# Editing a minibinder against a peptidyl-prolyl cis-trans isomerase

The target was a peptidyl-prolyl cis-trans isomerase, an enzyme that speeds rotation about the peptide bond preceding proline. Its binding site was an aromatic-rich pocket bordered by loops and charged residues.

Target sequence: MEKLKTPSGYVIYIGTSTLSIEDLVTGKGTEARNGDVVNVHYTGWLTDGRQFDSSYDRNEPFSFRLGTAQVISGWDAGVQGMRVGGVRKLTIPPELGYGHRGAGGVIPPEATLVFEIELLDVQ

Starting binder sequence: DIDIPVQDLTPEQRRRDRRIRKRLMAITLQMIGVVKRIIEEDPENEDAYEILELLGQLYYFIFMAGTLKEAIEEFIEVRGIFLEVVEKYRRR

Modelled complex:
């Protein structure tokens, strides 16, 4: 496990695992940059295809300050540069997600997470 | 009633659920702020980097947890680790 220190904490890379980023829809609006408050819709799955969450199903978007360690490293790194109206697919290795701990029985240990994230607004 | 899945809550129960989760999320942001200050003062504090990572994991999890009980249990666990890191730092 290799860690790189950043102003907001550190980012972890393991030599065989990386963050995968694929723009499904390129947004035309405001670009999300470090320090911005972003508002997103998302759907998240485990690699076996099971959905563990969707903000669409709850009709409740999620907000966080980008690049400030308020979310898993994969989101802070992966949402960078999205533009409002865009949809981005992130495949997040466990080292950039919930690691060996997982979370509350919902996210198992050592889980790779797949998210599709729609950027709704930048403040 | 903290064991009830969010999709099964009445509107009144959902408003209380959301209020509690927002409170826990706000406290999590406060803990993140404290840990970032520790890192600024002691950049070699590996425990501080570890708990910062856990707090970022916690913030989203509180928002997304299927029941309020799950959100609270994870919050208590991570906060416990946070408090140990802060106490150890204060002793140095």
């Amino acid at each position: 496990m290799e860690k790189l220190k950043t102003p907001s904490g550190y980012v972890i890379y393991i030599g065989t695992s990386t963050l995968s980023i694929e723009d499904l829809v390129t947004g035309k609006g405001t670009e999300a940059r470090n320090g911005d408050v972003v508002n997103v819709h998302y759907t998240g799955w485990l690699t076996d295809g099971r959905q563990f969450d969707s903000s669409y199903d709850r009709n409740e978007p999620f907000s966080f300050r980008l690049g400030t360690a308020q979310v898993i490293s994969g989101w802070d790194a992966g949402v960078q540069g999205m533009r409002v109206g865009g949809v981005r697919k992130l495949t997040i290795p466990p080292e950039l997600g919930y690691g060996h701990r997982g979370a509350g029985g919902v996210i198992p240990p050592e889980a790779t997470l797949v998210f599709e994230i729609e950027l709704l607004d930048v403040q | 009633d903290i064991d009830i899945p969010v999709q099964d809550l009445t509107p009144e129960q959902r408003r209380r659920d959301r209020r509690i989760r927002k409170r826990l999320m706000a406290i999590t942001l406060q803990m993140i702020g404290v840990v970032k200050r520790i890192i600024e003062e002691d950049p070699e504090n590996e425990d501080a980097y570890e708990i910062l990572e856990l707090l970022g994991q916690l913030y989203y999890f509180i928002f997304m947890a299927g029941t309020l009980k799950e959100a609270i249990e994870e919050f208590i666990e991570v906060r416990g680790i946070f408090l140990e890191v802060v106490e150890k730092y204060r002793r140095r």

The 92-residue binder laid its second helix against target residues Y42, F62, I72 and Y98. Its first and third helices added salt bridges to the target's E60 and R101, respectively. All structures and binding changes described here were predicted by computation rather than measured. Each step edited the best design so far, called the incumbent.

## Step 1: G56L

The binding prediction for G56L was a large loss. The binder's G56, in helix 2, had only grazed target residues A69, Q70, V71 and I72, and the leucine variant could not be placed reliably on the target. Glycine has no side chain, so it probably allowed a close approach that leucine obstructed.

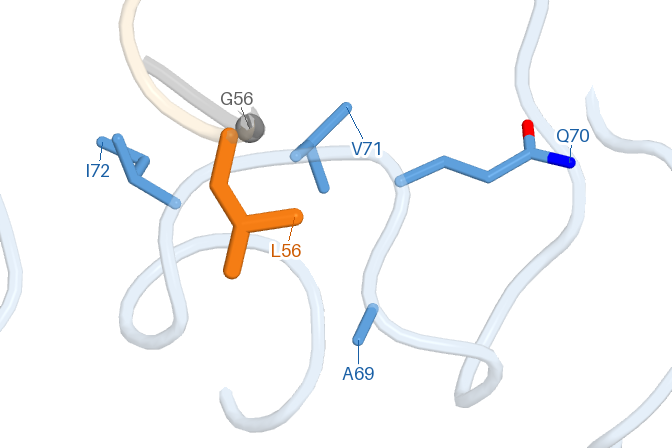
G56L beside target A69, Q70, V71 and I72, with the old residue gray, the new one orange and target residues blue. The close-ups each come from a single predicted structure, whose polar contacts are dashed; the discussion ignores those that don't recur across predictions.

## Step 2: F63H

Where F63H was made, predicted affinity slipped. In helix 2, F63 had rested against the target's Y42, R58, E60 and F62, with a backbone hydrogen bond to R58. Histidine left the binding geometry uncertain; its smaller, more polar ring may have suited these aromatic neighbors less well.

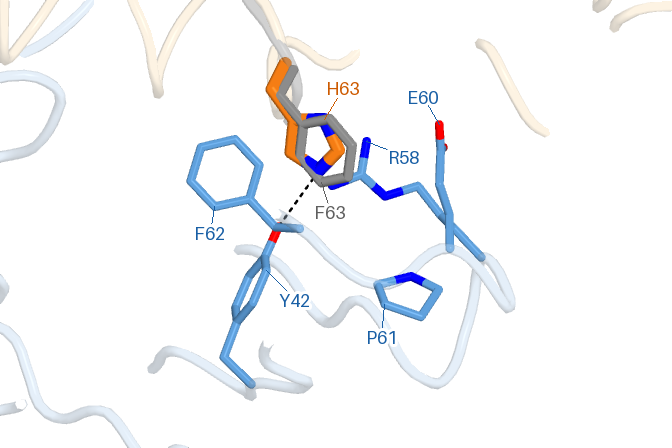
F63H with target Y42, R58, E60, P61 and F62.

## Step 3: Q57Y

The Q57Y variant was expected to bind far more weakly than the incumbent. From helix 2, Q57 had contacted target I72 and Y98, hydrogen bonding through its side chain to the backbone of target G97 and through its own backbone to Y98. No dependable complex emerged with tyrosine, whose rigid ring probably could not replace the slender amide.

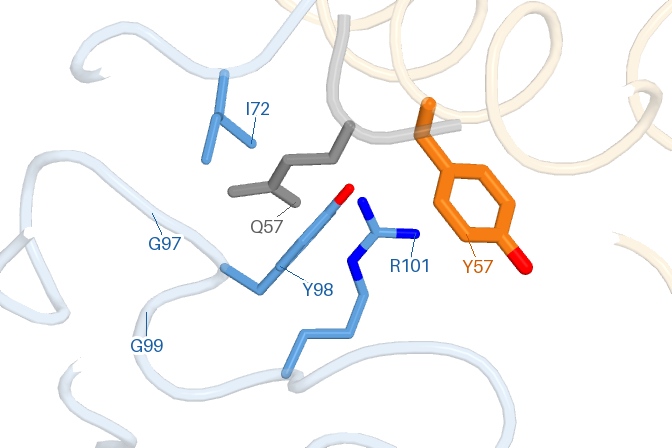
Q57Y with target I72, G97, Y98, G99 and R101.

## Step 4: G66P

With G66P, the complex was predicted to form more readily, and this variant became the incumbent. The glycine, in the loop after helix 2, had made no consistent target contact, whereas proline leaned against target V106. That contact, or a stiffer loop, apparently outweighed the loss of binder R14's salt bridge to target E60 and binder F63's backbone hydrogen bond to target R58.

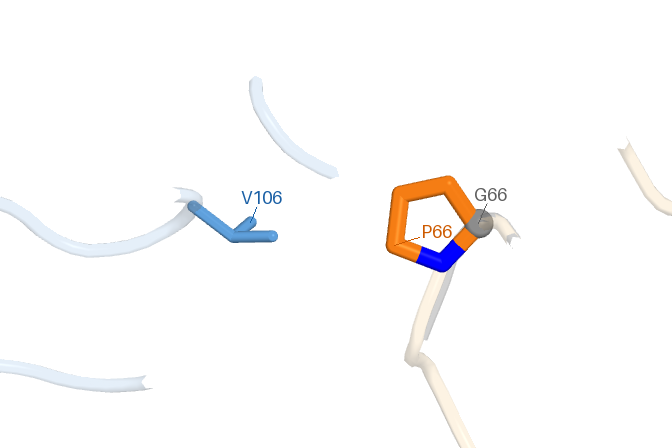
G66P beside target V106.

## Step 5: M64L

The complex bearing M64L was predicted to be much looser than the incumbent's. Near the end of helix 2, M64 had nestled against target F52, D53 and V106. Leucine yielded no trustworthy placement. Both residues are hydrophobic, so the difficulty probably lay in leucine's particular shape.

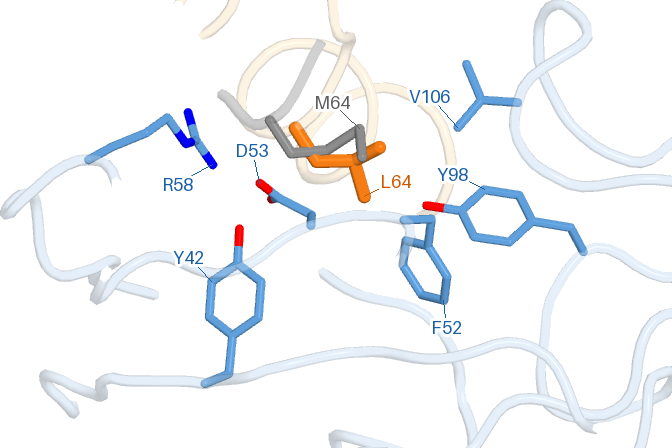
M64L with target Y42, F52, D53, R58, Y98 and V106.

## Step 6: Q57W

For variant Q57W, computed affinity was far lower than the incumbent's. Glutamine had fitted against target I72 and Y98 and bonded to the G97 backbone, but tryptophan left the binder without a reliable position. As with tyrosine, a bulky aromatic seemed ill suited to this polar contact.

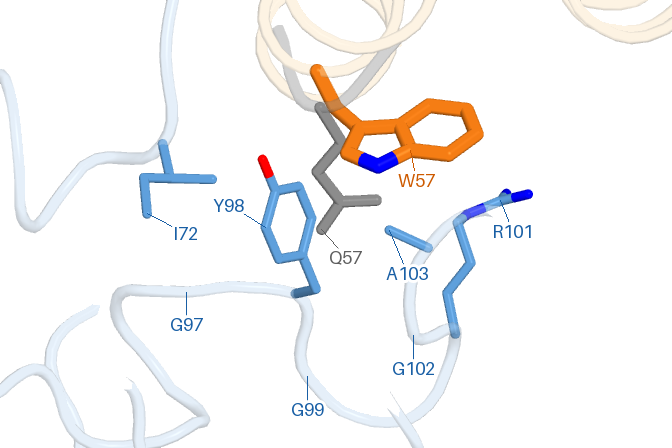
Q57W with target I72, G97, Y98, R101 and A103.

## Step 7: G56T

The modelled result for G56T was a loss of binding. Threonine pressed against target A69, Q70 and V71, which glycine had merely brushed. However, binder I32 lost contact with target Q70, and binder L52 with target A69. Even this modest side chain may have propped the surfaces apart.

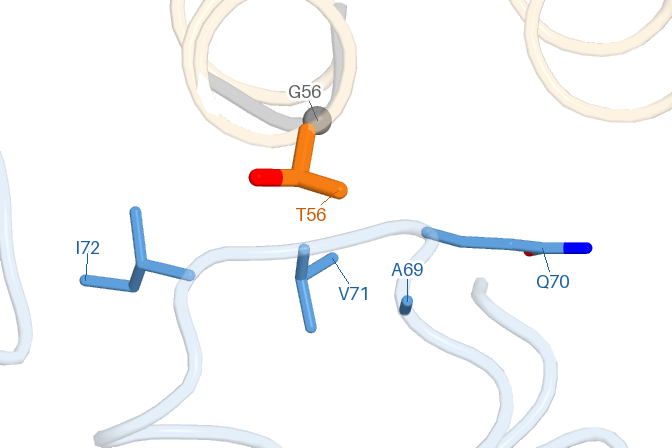
G56T with target A69, Q70, V71 and I72.

## Step 8: E70L

With E70L, predicted affinity climbed, and the edit joined G66P in the incumbent. This helix 3 position only skimmed target G104 and V106 both before and after, so the contacts did not explain the gain. Removing a charge beside a nonpolar stretch of target loop may have helped.

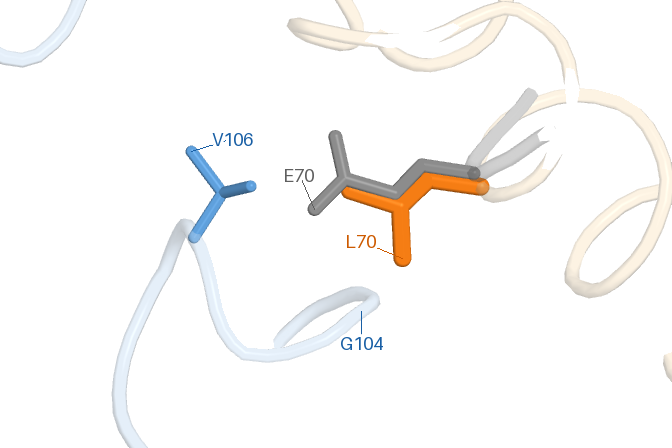
E70L near target G104 and V106.

## Step 9: F63H

The F63H variant, now built on G66P/E70L, was expected to bind more weakly than the incumbent. This time histidine could be placed: it kept contact with target R58, E60 and F62 and hydrogen bonded to R58, but lost phenylalanine's contact with target Y42. The new bond apparently did not repay the lost aromatic packing.

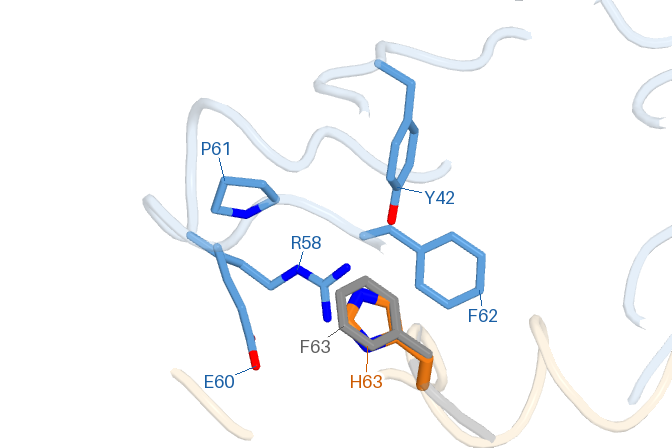
F63H among target Y42, R58, E60, P61 and F62.

## Step 10: F63Y

After F63Y, the complex was predicted to form much less readily. Tyrosine retained packing against target Y42, R58 and F62 and exchanged packing against E60 for hydrogen bonds to the E60 and P61 backbone. Binder Y60 also gained a hydrogen bond to target Y42, and binder E74 one to the backbone of target G104. These contacts did not account for so large a loss, although stripping water from the added hydroxyl may have been costly.

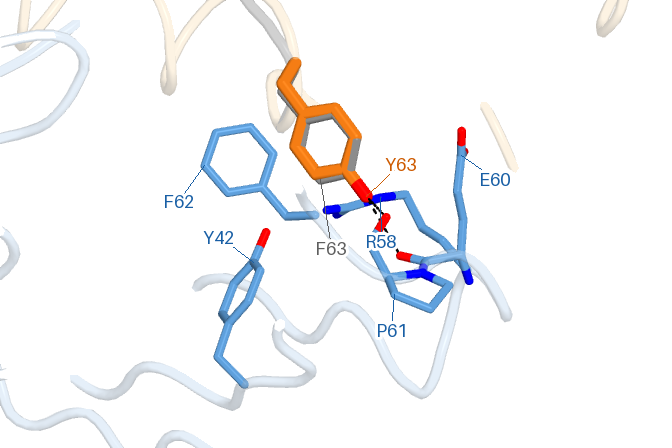
F63Y with target Y42, R58, E60, P61 and F62.

## Step 11: Y60L

The complex bearing Y60L was predicted to be tighter, making G66P/E70L/Y60L the incumbent. In helix 2, Y60 had touched target Y42, F62 and F115 and hydrogen bonded to D53. Leucine kept only F62 from that set, but reached target I72 and W75.

Elsewhere, binder F61 gained packing and a backbone hydrogen bond with target Y98, and binder V6 met target R58. The smaller side chain may have let the helix settle better into the hydrophobic pocket, more than offsetting the lost bond.

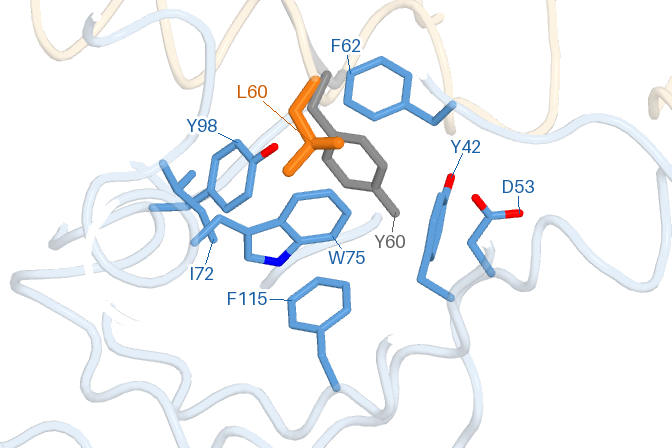
Y60L with target Y42, D53, F62, I72, W75, Y98 and F115.

## Step 12: D8N

For variant D8N, computed affinity was far lower than the incumbent's. Neither residue, in the binder's N-terminal loop, touched the target consistently. Yet binder V6 parted from target R58, while binder R14 moved away from the like-charged R58 and lost its salt bridge to target E60, which the incumbent had regained. The aspartate's charge may have helped hold this part of the binder in place.

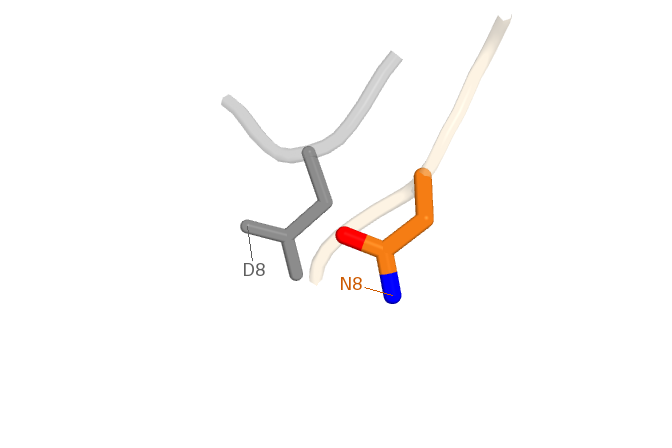
D8N, with no target residue close enough to be drawn.

## Step 13: Y59F

The binding prediction for Y59F was essentially no change, and the incumbent stayed. Either ring at this helix 2 position lay against target F62 and Q70, suggesting that the hydroxyl contributed little. A new contact between binder M64 and target F115 brought no evident advantage.

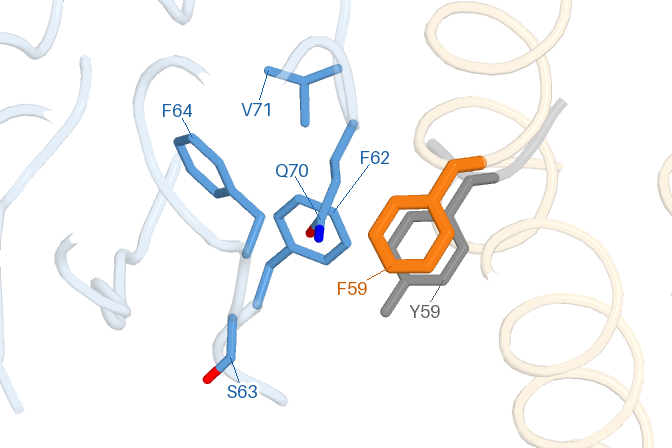
Y59F with target F62, S63, F64, Q70 and V71.

## Step 14: M64I

Where M64I was made, predicted affinity was roughly preserved, and the edit was not kept. Methionine by now contacted target Y42, F52, D53, Y98 and I107; isoleucine retained Y42, F52 and D53. Branching was therefore tolerable here. Because leucine had been tried in an earlier incumbent, its different outcome could have reflected either shape or surroundings.

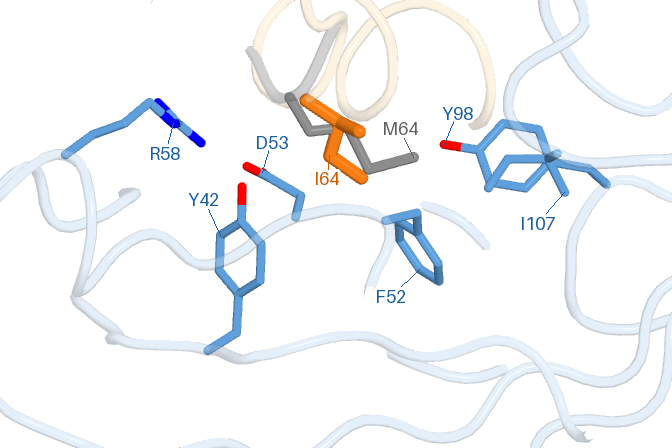
M64I with target Y42, F52, D53, R58, Y98 and I107.

## Step 15: L70T

The L70T variant was expected to bind about as tightly as the incumbent, which kept its leucine. Threonine sat against target G104, whereas leucine had lightly touched G104 and V106. Their similar showing suggested that the earlier gain owed more to removing glutamate than to adding leucine.

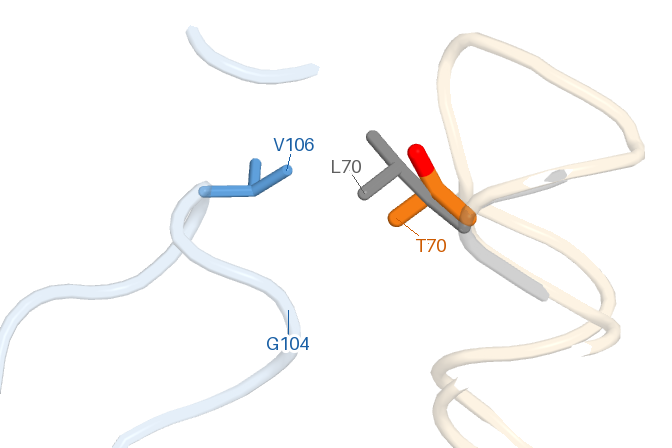
L70T near target G104 and V106.

## Step 16: V6L

With V6L, the complex was predicted to form about as readily, so valine remained. Both side chains reached from the binder's N-terminal loop to target R58. Binder R14 no longer lay near that arginine, but separating the like charges and enlarging the side chain gave no apparent net benefit.

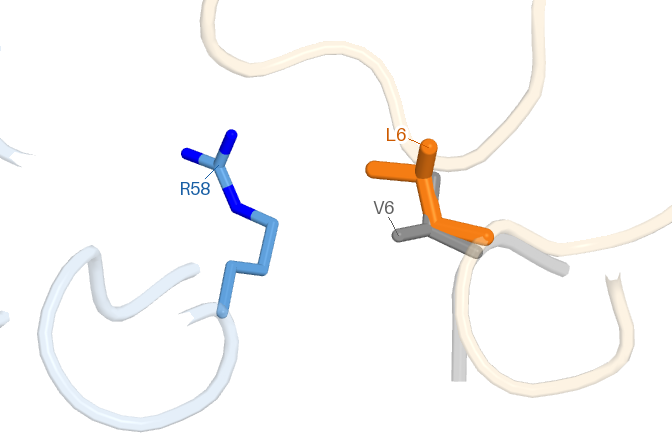
V6L beside target R58.

## Step 17: G56T

The complex bearing G56T, now built on G66P/E70L/Y60L, was predicted to be looser than the incumbent's. Threonine again made fuller contact than glycine with target A69, Q70 and V71. Meanwhile, binder L52 separated from target A69 and binder Q57 from target I72, supporting the inference that bulk here displaced useful neighbors.

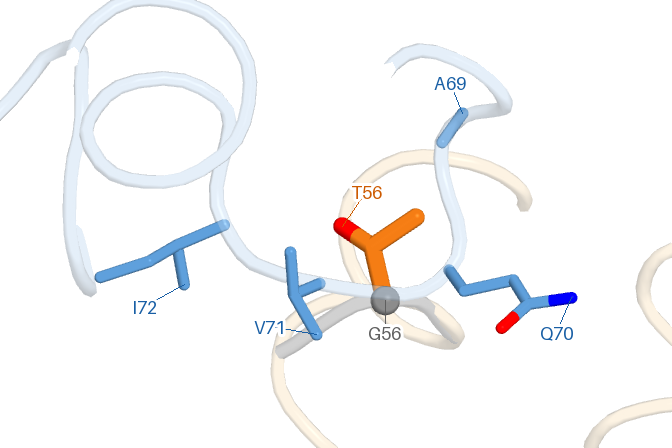
G56T against target A69, Q70, V71 and I72.

## The final design: Y60L/G66P/E70L

The best design overall carried Y60L/G66P/E70L. Its interface was modelled with confidence, and its predicted binding was far better than that of the starting design.

Final binder sequence: DIDIPVQDLTPEQRRRDRRIRKRLMAITLQMIGVVKRIIEEDPENEDAYEILELLGQLYLFIFMAPTLKLAIEEFIEVRGIFLEVVEKYRRR

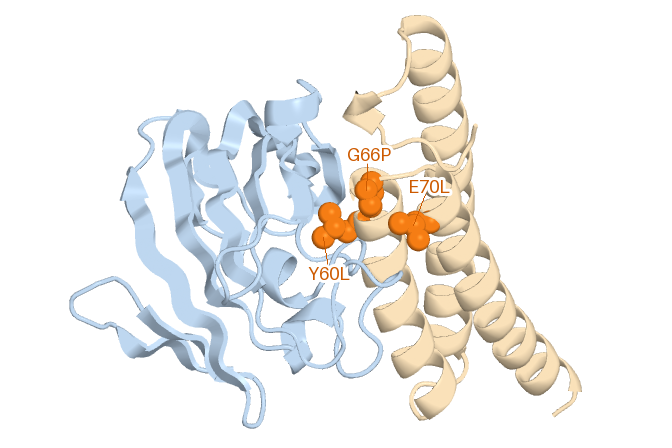
The whole final complex, with the target pale blue, the binder pale orange and the side chains of Y60L/G66P/E70L as orange spheres.

## What the target wanted from a binder

The predictions favored a closely fitted, largely hydrophobic helix 2. Binder position 60 did better with leucine than tyrosine, reaching target F62, I72 and W75. Position 63 preferred phenylalanine beside target Y42 and F62, position 57 preferred glutamine bonded to the target's G97 backbone, and position 56 did best as glycine. There was more latitude at 59, which accepted tyrosine or phenylalanine, and at 64, which accepted methionine or isoleucine.

Around that helix, the predictions favored proline at binder position 66 beside target V106, an uncharged residue at 70, and aspartate at 8 despite its lack of a lasting target contact. They disfavored added bulk at 56, large aromatics at 57, more polar rings at 63 and, in the one setting tried, leucine at 64. Extra contacts and hydrogen bonds did not by themselves improve predicted binding, so each side chain had to be judged by its effect on the whole interface.